User: What is the target?

Advisor: CopZ, a bacterial copper chaperone.

User: Here are the starting sequences.

CopZ: MANKTITLDVTGMSCDGCVKAVRAALTGVEGVSEADVNLESHTAVVTYDDSTATVETMIAEVEDFGYGAARQN

Antibody Fv, numbered sequentially along each chain: VH: QVQLVQSGAEVKETGESLNISCKVSGNKSTKSAVSWVRQMPGNGLEWMGRIHIKFSFSNYRPSFQGHVTISADKSTSTAYLQWRSLKASDTAMYYCARRMTVRTSGTYIVAGLAIWGQGTMVTVSS VL: EIVMTQSPLTLPVTPGAPASISCRSSQSLLELYGKRRLDWYLQKPGQSPQLLIYLVSKRASGVPDRFSGSGSGTDFTLKISRVEAEDVGVYYCMQGFGDFDFGQGTRLEIK

Predicted structure:
Amino acid sequence: MANKTITLDVTGMSCDGCVKAVRAALTGVEGVSEADVNLESHTAVVTYDDSTATVETMIAEVEDFGYGAARQN
Amino acid sequence: QVQLVQSGAEVKETGESLNISCKVSGNKSTKSAVSWVRQMPGNGLEWMGRIHIKFSFSNYRPSFQGHVTISADKSTSTAYLQWRSLKASDTAMYYCARRMTVRTSGTYIVAGLAIWGQGTMVTVSS
Amino acid sequence: EIVMTQSPLTLPVTPGAPASISCRSSQSLLELYGKRRLDWYLQKPGQSPQLLIYLVSKRASGVPDRFSGSGSGTDFTLKISRVEAEDVGVYYCMQGFGDFDFGQGTRLEIK
């Protein structure tokens, strides 16, 4: 089992409730084990199994709920 | 194909409670957020809030927080909008809606609110 | 909360003529690497709203190419190159990052 880590930029979060929603969207993706969402830096650090989860699916789940997400460049 | 089917029209009196529903059917019914949108008679659309059915996390527009409750039942893939005590000003059409993800060439594009319920008319008389 | 202001509020149009609807936001809409969540919806008489345009300029499935969207910052526009009778209804813009904010609507009428 390979645990990978990625940082996503997240936009549209304005409160602690928004942080909980983004964390739930990310951890709801099969293969994601941990999501550390930070309101001040507007980022999420995601730990996942890359044989099961994809970054594209993570972004889509966050966007589907109502926030923005992108791979940090 | 995903569909949103709402509960039927309601005629209520001031002070009564009400719970209206939005059932999500089709593939991926629990994987998305469902929004509630109010339309008062002769007025435009107002987003009230949303809920993720699987995890029951909700967000409210601040003006609606404390005035309605948005909840979900994962086992039936149903979102709910509830009033503890209705006011005449709650008379409106209520829609549920959700986004749709389009897959192209290995990439996901999340469209806007592409899937809408048929609406639930709520009439509150004094 | 972002206030979305549409103009005009009522738009009478001769069949076959072009139409243009403006949507202005109270602050620059959030973007992430150029992506903005500005949608347009049409509510035909007696119907639920339907998505026309998302991400400023992308047409939803089944929407004719006579509909187009554009804009940036605080100013967004929906254009219809040739209005048809089936286009009658109320058009709403919506900002779709975080809390969603609809414009007050523009009623398109055939005169």
């Amino acid at each position: 089992m390979a645990n990978k880590t990625i940082t996503l930029d997240v936009t549209g979060m304005s409160c602690d409730g928004c942080v909980k929603a983004v964390r739930a969207a990310l951890t709801g993706v099969e293969g994601v084990s941990e999501a550390d969402v930070n309101l001040e830096s507007h980022t999420a650090v995601v730990t996942y199994d890359d044989s099961t989860a994809t970054v594209e699916t993570m972004i889509a789940e966050v966007e589907d709920f109502g926030y923005g997400a992108a791979r940090q460049n | 194909q995903v569909q949103l089917v709402q509960s039927g029209a309601e005629v209520k009196e001031t002070g009564e409670s009400l719970n209206i529903s939005c059932k999500v059917s089709g593939n991926k019914s629990t994987k998305s957020a469902v929004s509630w949108v109010r339309q008062m008679p002769g007025n435009g659309l107002e987003w009230m809030g949303r809920i993720h059915i699987k995890f029951s996390f909700s967000n409210y527009r601040p003006s609606f927080q404390g005035h309605v409750t948005i909840s979900a039942d994962k086992s039936t893939s149903t979102a709910y909008l509830q009033w503890r005590s209705l006011k005449a000003s709650d008379t409106a059409m209520y829609y549920c809606a959700r986004r749709m993800t389009v897959r192209t060439s290995g990439t996901y594009i999340v469209a806007g609110l592409a899937i809408w319920g048929q609406g639930t008319m709520v009439t509150v008389s004094s | 909360e972002i206030v979305m202001t549409q103009s005009p509020l009522t738009l009478p149009v001769t069949p076959g003529a072009p139409a243009s609807i403006s949507c202005r936001s109270s602050q620059s809409l959030l973007e992430l690497y150029g992506k903005r969540r500005l949608d347009w919806y049409l509510q035909k008489p007696g119907q639920s709203p339907q998505l026309l345009i998302y991400l400023v300029s992308k047409r939803a499935s089944g929407v004719p190419d006579r509909f187009s969207g554009s804009g940036s910052g605080t100013d967004f526009t929906l254009k219809i190159s040739r209005v048809e009778a089936e286009d009658v209804g109320v058009y709403y813009c919506m900002q779709g990052f975080g809390d969603f904010d609809f414009g007050q609507g523009t009623r398109l009428e055939i005169k």

Where is the site?

Advisor: It centers on CopZ's acidic helix, with E56, E61, E63 and D64, and continues through F65, G66 and Y67. A helix carrying K20 and A24 and a strand carrying D9 and T11 flank it. Below, antibody residues are marked VH or VL, and the rest are CopZ's. All structures and binding outcomes here are computed, not measured.

User: Is the design with VH A33Y, VH T101Y and VL K35Y a poorer binder than the starting one?

Advisor: Yes, far poorer by prediction. It has no reliable pose, so new contacts are unknown. VL K35's salt bridge to E63 is necessarily lost, and tyrosine may crowd the spot where VH A33 meets D64 and F65. The start remains the incumbent, the best design so far.

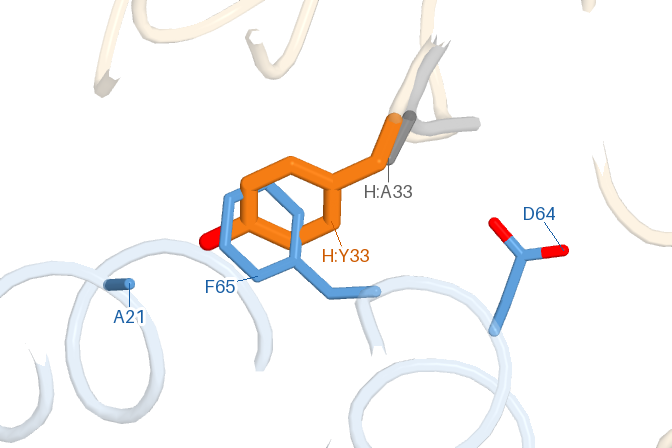
VH A33Y overlaid on the earlier pose near A21, D64 and F65, with the old side chain gray, the new orange and CopZ residues blue. Only one of the repeated predictions is pictured each time, with dashes for its possible hydrogen bonds; only those that persist from model to model count as bonds in the text.

User: After VH T101R, VH Y108I and VL F97I, how well does it bind?

Advisor: Probably better than before, and all three carry forward. VH T101 hardly reaches D64, whereas arginine forms salt bridges with E61 and D64, a plausible gain on an acidic helix. VH I108 gives up A60 but hydrogen-bonds to E56 through its backbone. VL I97 keeps Y67 while releasing T11 and G68.

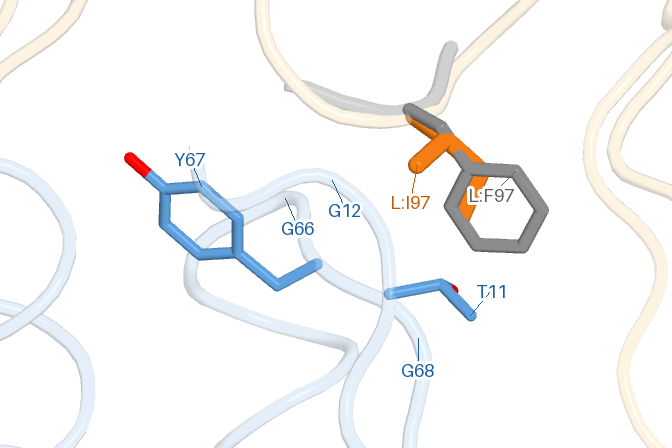
VL F97I beside T11, Y67 and G68.

User: Would VH S32P, VH R99K and VL Y33F make a stronger or weaker candidate?

Advisor: Weaker, it seems. Proline loses VH S32's hydrogen bond to D64's backbone. VL F33 lies across the strands but lacks the tyrosine's hydrogen bonds to D9 and N73. VH K99 preserves the bond to E63's backbone.

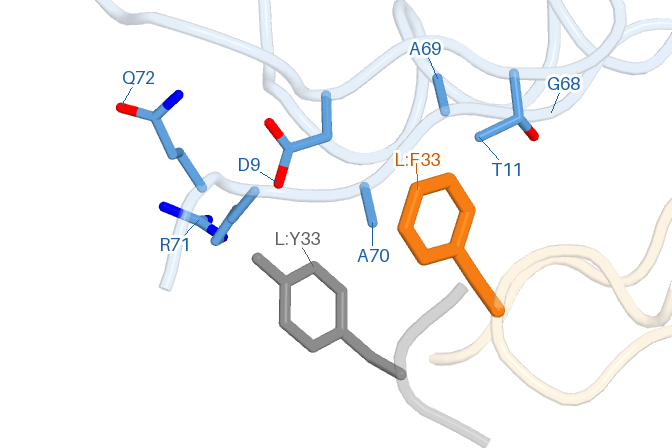
VL Y33F beside D9, T11 and A70.

User: What is the expected outcome of VH K31G, VH I108P and VL I97G?

Advisor: Probably greatly diminished binding. The glycines remove VH K31's salt bridge to E61 and VL I97's contact with Y67. VH P108 touches A60 but, having no backbone NH, cannot donate a hydrogen bond, and the one to E56 disappears.

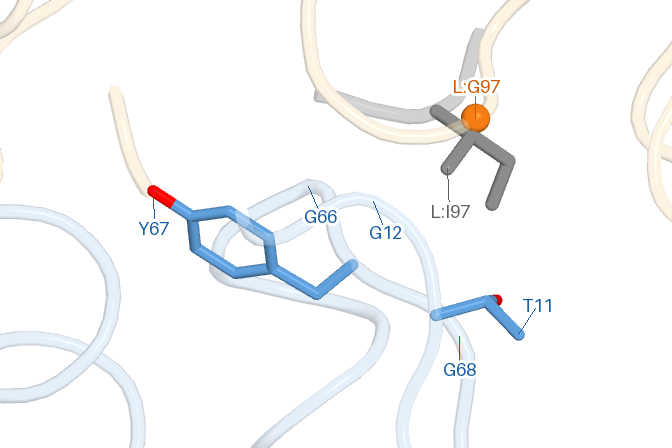
VL I97G near G12, G66 and Y67.

User: Does binding get worse or better with VH F55L, VH V110T and VL L32R?

Advisor: Worse, most likely. VL R32 gains a salt bridge to D9 but abandons leucine's spread over T11, A69 and A70, which may matter more. VH T110 hydrogen-bonds to E63 while losing A60 and D64. VH L55 still meets A24.

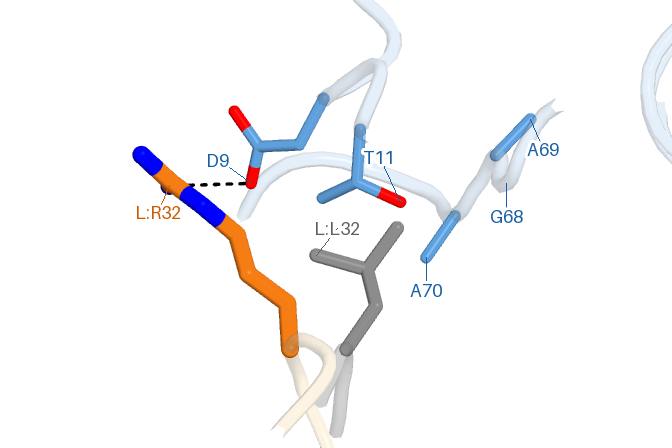
VL L32R beside D9, T11 and A70.

User: Are VH R101L, VL L32I and VL G98A an upgrade or a downgrade?

Advisor: Neither; a predicted sideways move, so the incumbent stays. VL I32 covers the strands much as leucine does, and VL A98 keeps the backbone bond to G66. VH L101 loses its salt bridges, so charge there appears dispensable in this combination, perhaps offset by VH A33's regained backbone bond to D64.

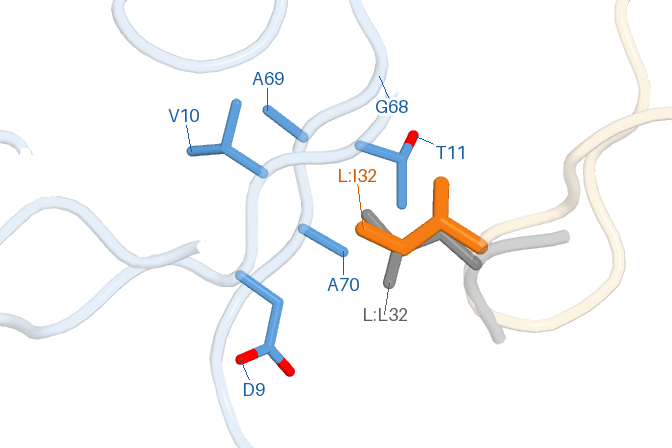
VL L32I beside D9, T11, A69 and A70.

User: Is the design with VH A33Y, VL G98D and VL F100I a poorer binder than the incumbent?

Advisor: Yes, predicted poorer. VL D98 adds a hydrogen bond to Y67, but VL I100 loses phenylalanine's contact with G66. VH Y33 still meets F65, yet neighboring VH S32 lets go of D64, possibly through crowding.

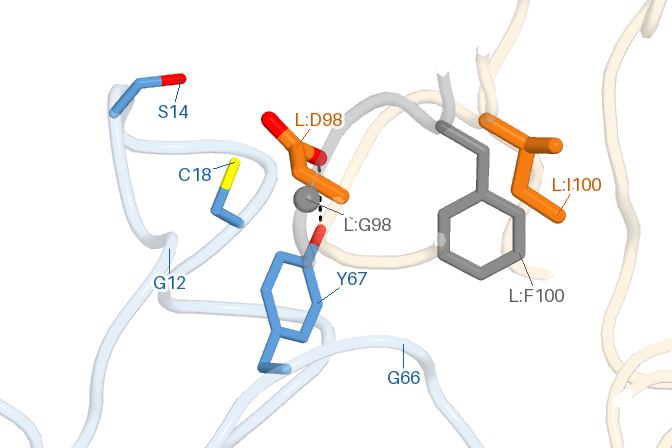
VL G98D and VL F100I near G66 and Y67.

User: How well does it bind after VH R101K, VL Y33D and VL I97F?

Advisor: Probably about as well as before, so none is kept. VH K101 retains the E61 salt bridge, and VL F97 adds T11 and G12 to its Y67 contact. VL D33 only grazes CopZ, suggesting the tyrosine's hydrogen bonds are expendable.

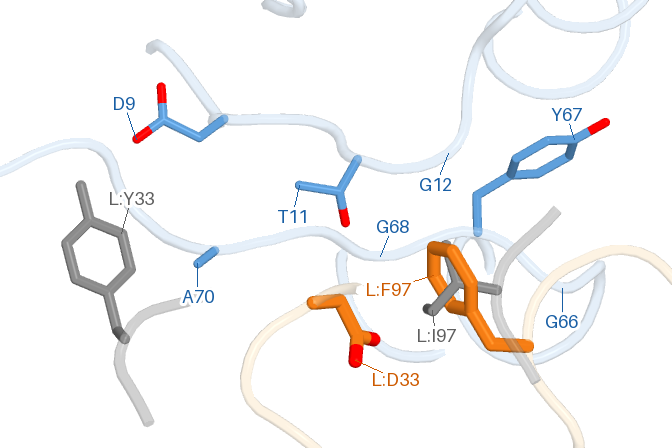
VL I97F and VL Y33D near D9, T11 and Y67.

User: Stronger or weaker with VH S29A, VH I108P and VL I97G?

Advisor: Much weaker, it seems. VH position 29 holds no lasting contact either way. The other substitutions again forfeit E56 and Y67, this time with VH K31 intact. That implicates the pair without separating them.

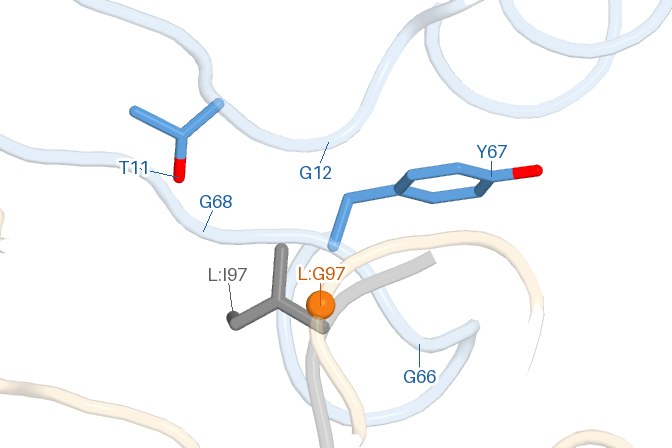
VL I97G near G12, G66 and Y67.

User: What should we expect from VH R50F, VH R101N and VL F100W?

Advisor: Probably sharply diminished binding. VH F50 touches F65 but cannot reproduce arginine's hydrogen bond to its backbone, and VH N101 falls away from E61 and D64. VL W100 still covers G66, so the VH losses are likelier causes.

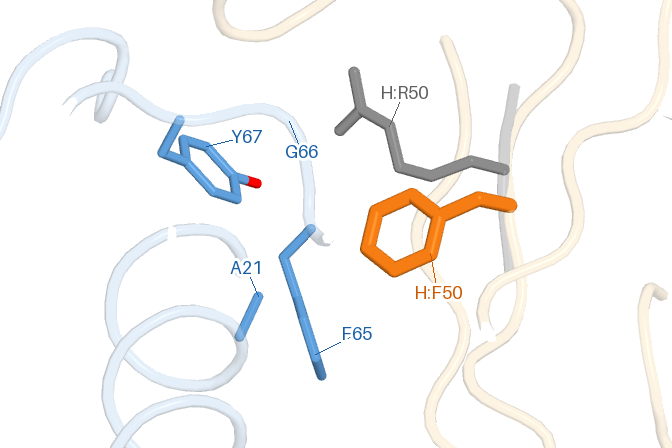
VH R50F beside F65, G66 and Y67.

User: Does binding get worse or better with VH S32L, VH N59L and VL L32G?

Advisor: Worse, most likely. The VH leucines replace hydrogen bonds to D64 and Y67 with simple contact. VL G32 has no side chain to cover the strands, which plausibly adds to the loss.

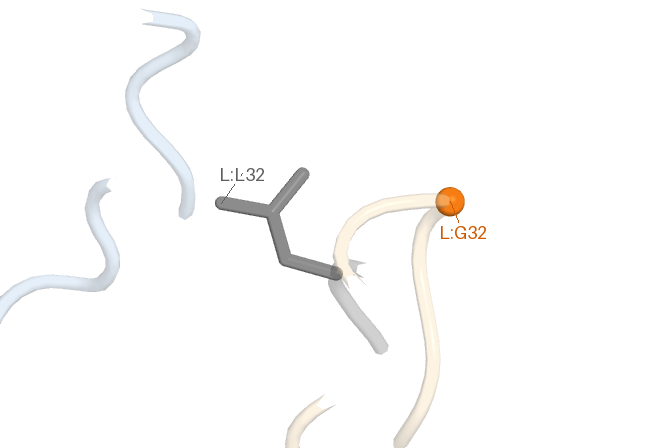
VL L32G, with the old binder overlaid on the new pose and no CopZ residue near enough to draw.

User: Upgrade or downgrade with VH A33Y, VH F57I and VH R99Q?

Advisor: A large predicted downgrade, with no dependable pose to explain it. The original residues meet F65, K20 and A24, and E63's backbone, respectively. Every design containing VH A33Y has fared worse, hinting at limited room there.

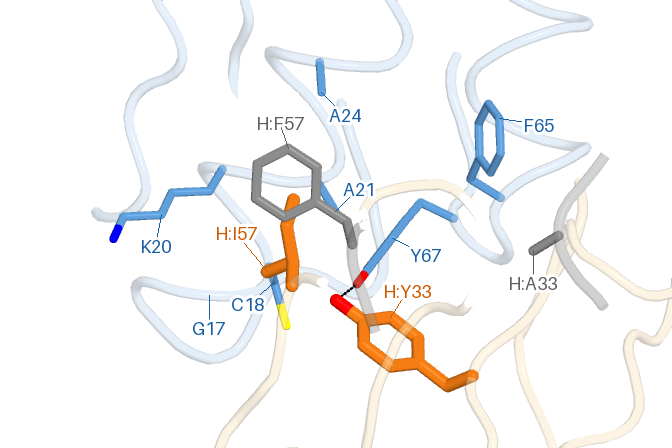
VH F57I and VH A33Y near K20, A24 and F65.

User: Is the design with VH R50P, VL Y33T and VL I97A a poorer binder?

Advisor: Yes, predicted much poorer. VH P50 loses the bond to F65's backbone, and VL A97 no longer reaches Y67, both echoing earlier setbacks. VL T33 rests against A69 and A70 without tyrosine's hydrogen bonds.

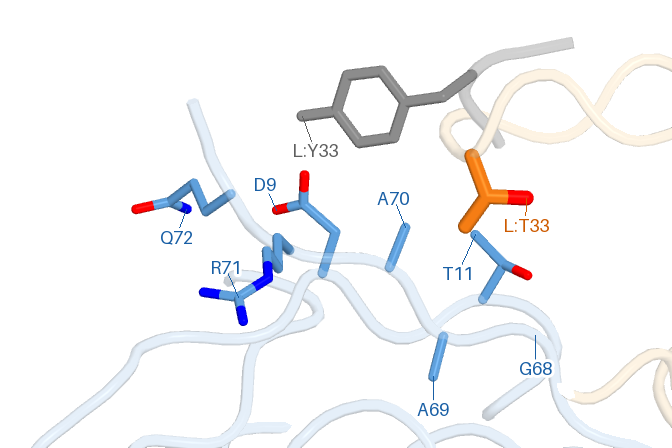
VL Y33T beside D9, A69 and A70.

User: After VH H52L, VH G106R and VL Y33E, how well does it bind?

Advisor: Probably about as well, leaving the incumbent in place. VH L52 touches F65 as histidine does, while VH R106 finds no lasting partner despite nearby E56. VL E33 keeps only A70, again suggesting a tolerant position.

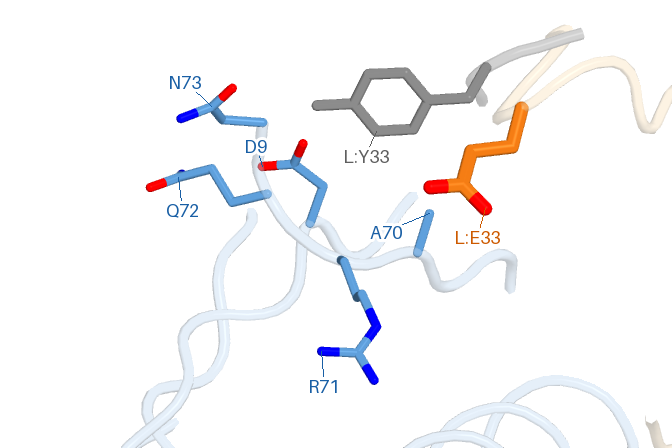
VL Y33E beside D9, A70 and N73.

User: Would VH K31L, VH R99L and VH R101H be stronger or weaker?

Advisor: Far weaker, it seems. Positions 31 and 101 of VH lose their salt bridges, and VH L99 touches D64 without bonding to E63's backbone. Removing so much positive charge probably suits this acidic helix badly.

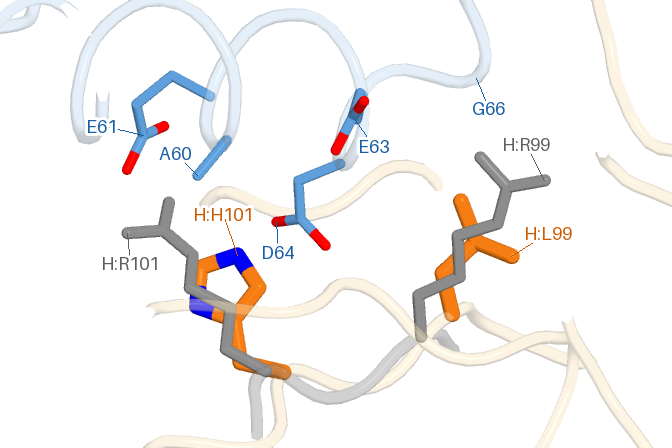
VH R101H and VH R99L beside E61, E63 and D64.

User: What is the expected outcome of VH A33N, VH H52S and VH R101K?

Advisor: Probably improved binding, making this the new incumbent. VH N33 adds a side-chain hydrogen bond to D64 and keeps F65, although VH S32 releases D64. The smaller VH S52 still meets F65, and VH K101 retains both salt bridges. Asparagine's bond may help, but no design isolates it.

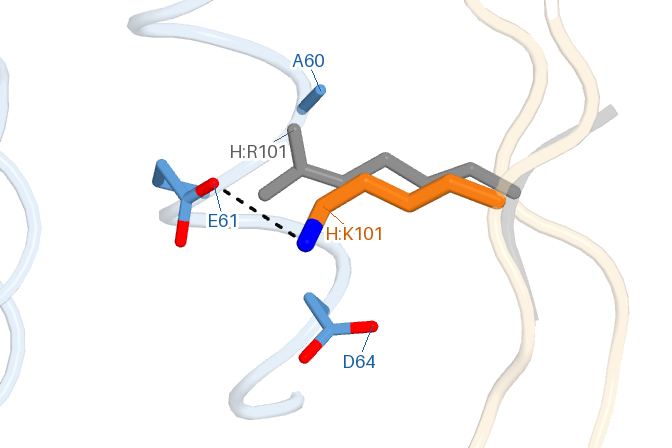
VH R101K beside A60, E61 and D64.

User: Worse or better with VH K54R, VH F57I and VH G106K?

Advisor: Better, most likely, and all three are kept. VH R54 settles against G28, which lysine only brushes. VH I57 keeps K20 and trades A24 for A21. VH K106, like glycine, scarcely reaches E56. These small shifts do not clearly explain the gain, though added positive charge might help.

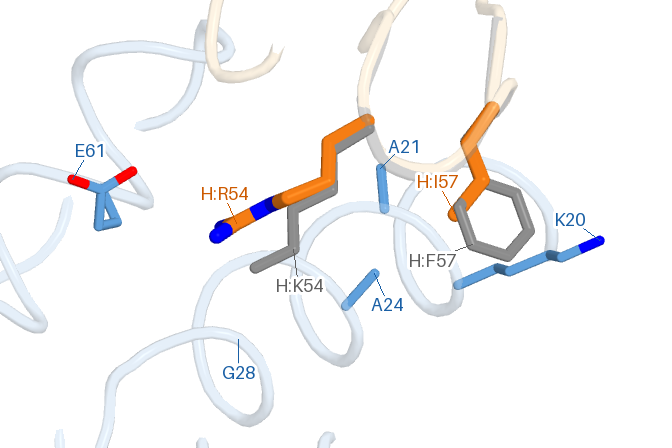
VH F57I and VH K54R near K20, A21, A24 and G28.

User: Are VH R50G, VH K101G and VL R37N an upgrade or a downgrade?

Advisor: A steep predicted downgrade, with no trustworthy pose. The replaced side chains bond to F65's backbone, E61 and E63, respectively, so several polar anchors presumably fail together.

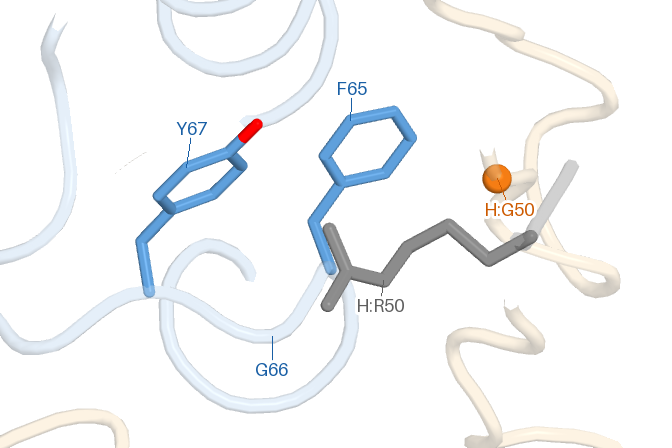
VH R50G near F65, G66 and Y67.

User: Which design is best overall?

Advisor: The one carrying VH A33N, H52S, K54R, F57I, T101K, G106K and Y108I, plus VL F97I. It is predicted to bind far better than the start, with a confidently modelled interface.

Its sequence: VH: QVQLVQSGAEVKETGESLNISCKVSGNKSTKSNVSWVRQMPGNGLEWMGRISIRFSISNYRPSFQGHVTISADKSTSTAYLQWRSLKASDTAMYYCARRMKVRTSKTIIVAGLAIWGQGTMVTVSS VL: EIVMTQSPLTLPVTPGAPASISCRSSQSLLELYGKRRLDWYLQKPGQSPQLLIYLVSKRASGVPDRFSGSGSGTDFTLKISRVEAEDVGVYYCMQGIGDFDFGQGTRLEIK

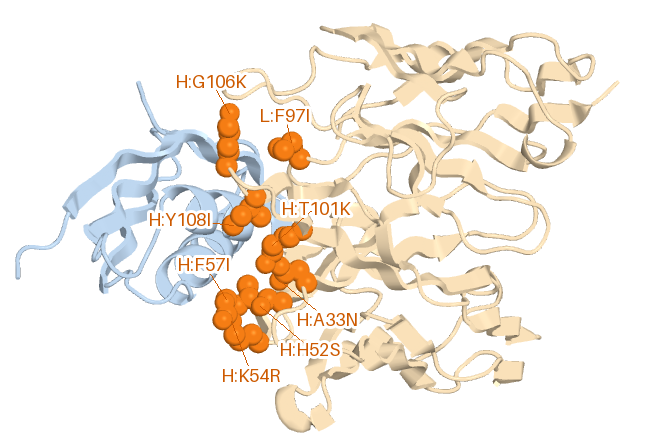
The final complex, with CopZ pale blue, the antibody pale orange and side chains changed from the start as orange spheres.

User: What does CopZ want from a binder?

Advisor: Since substitutions come in groups, individual roles are inferences. The predictions favor positive charge along the acidic helix: VH K101 at E61, and VL K35 and VL R37 at E63. They favor arginines at VH 50 and VH 99 bonding to the backbones of F65 and E63, a compact residue such as asparagine at VH 33 beside D64, and VH N59 bonding to Y67.

Around these, they favor hydrophobic cover: leucine or isoleucine at VL 32 over the strands, isoleucine or phenylalanine at VL 97, an aromatic at VL 100 over G66, and VH I108 and VH V110 against the helix. VL 33 and VH 52 appear more forgiving.

They disfavor tyrosine at VH 33, proline at VH 108 paired with glycine at VL 97, arginine or glycine at VL 32, and stripping several basic residues from the interface at once.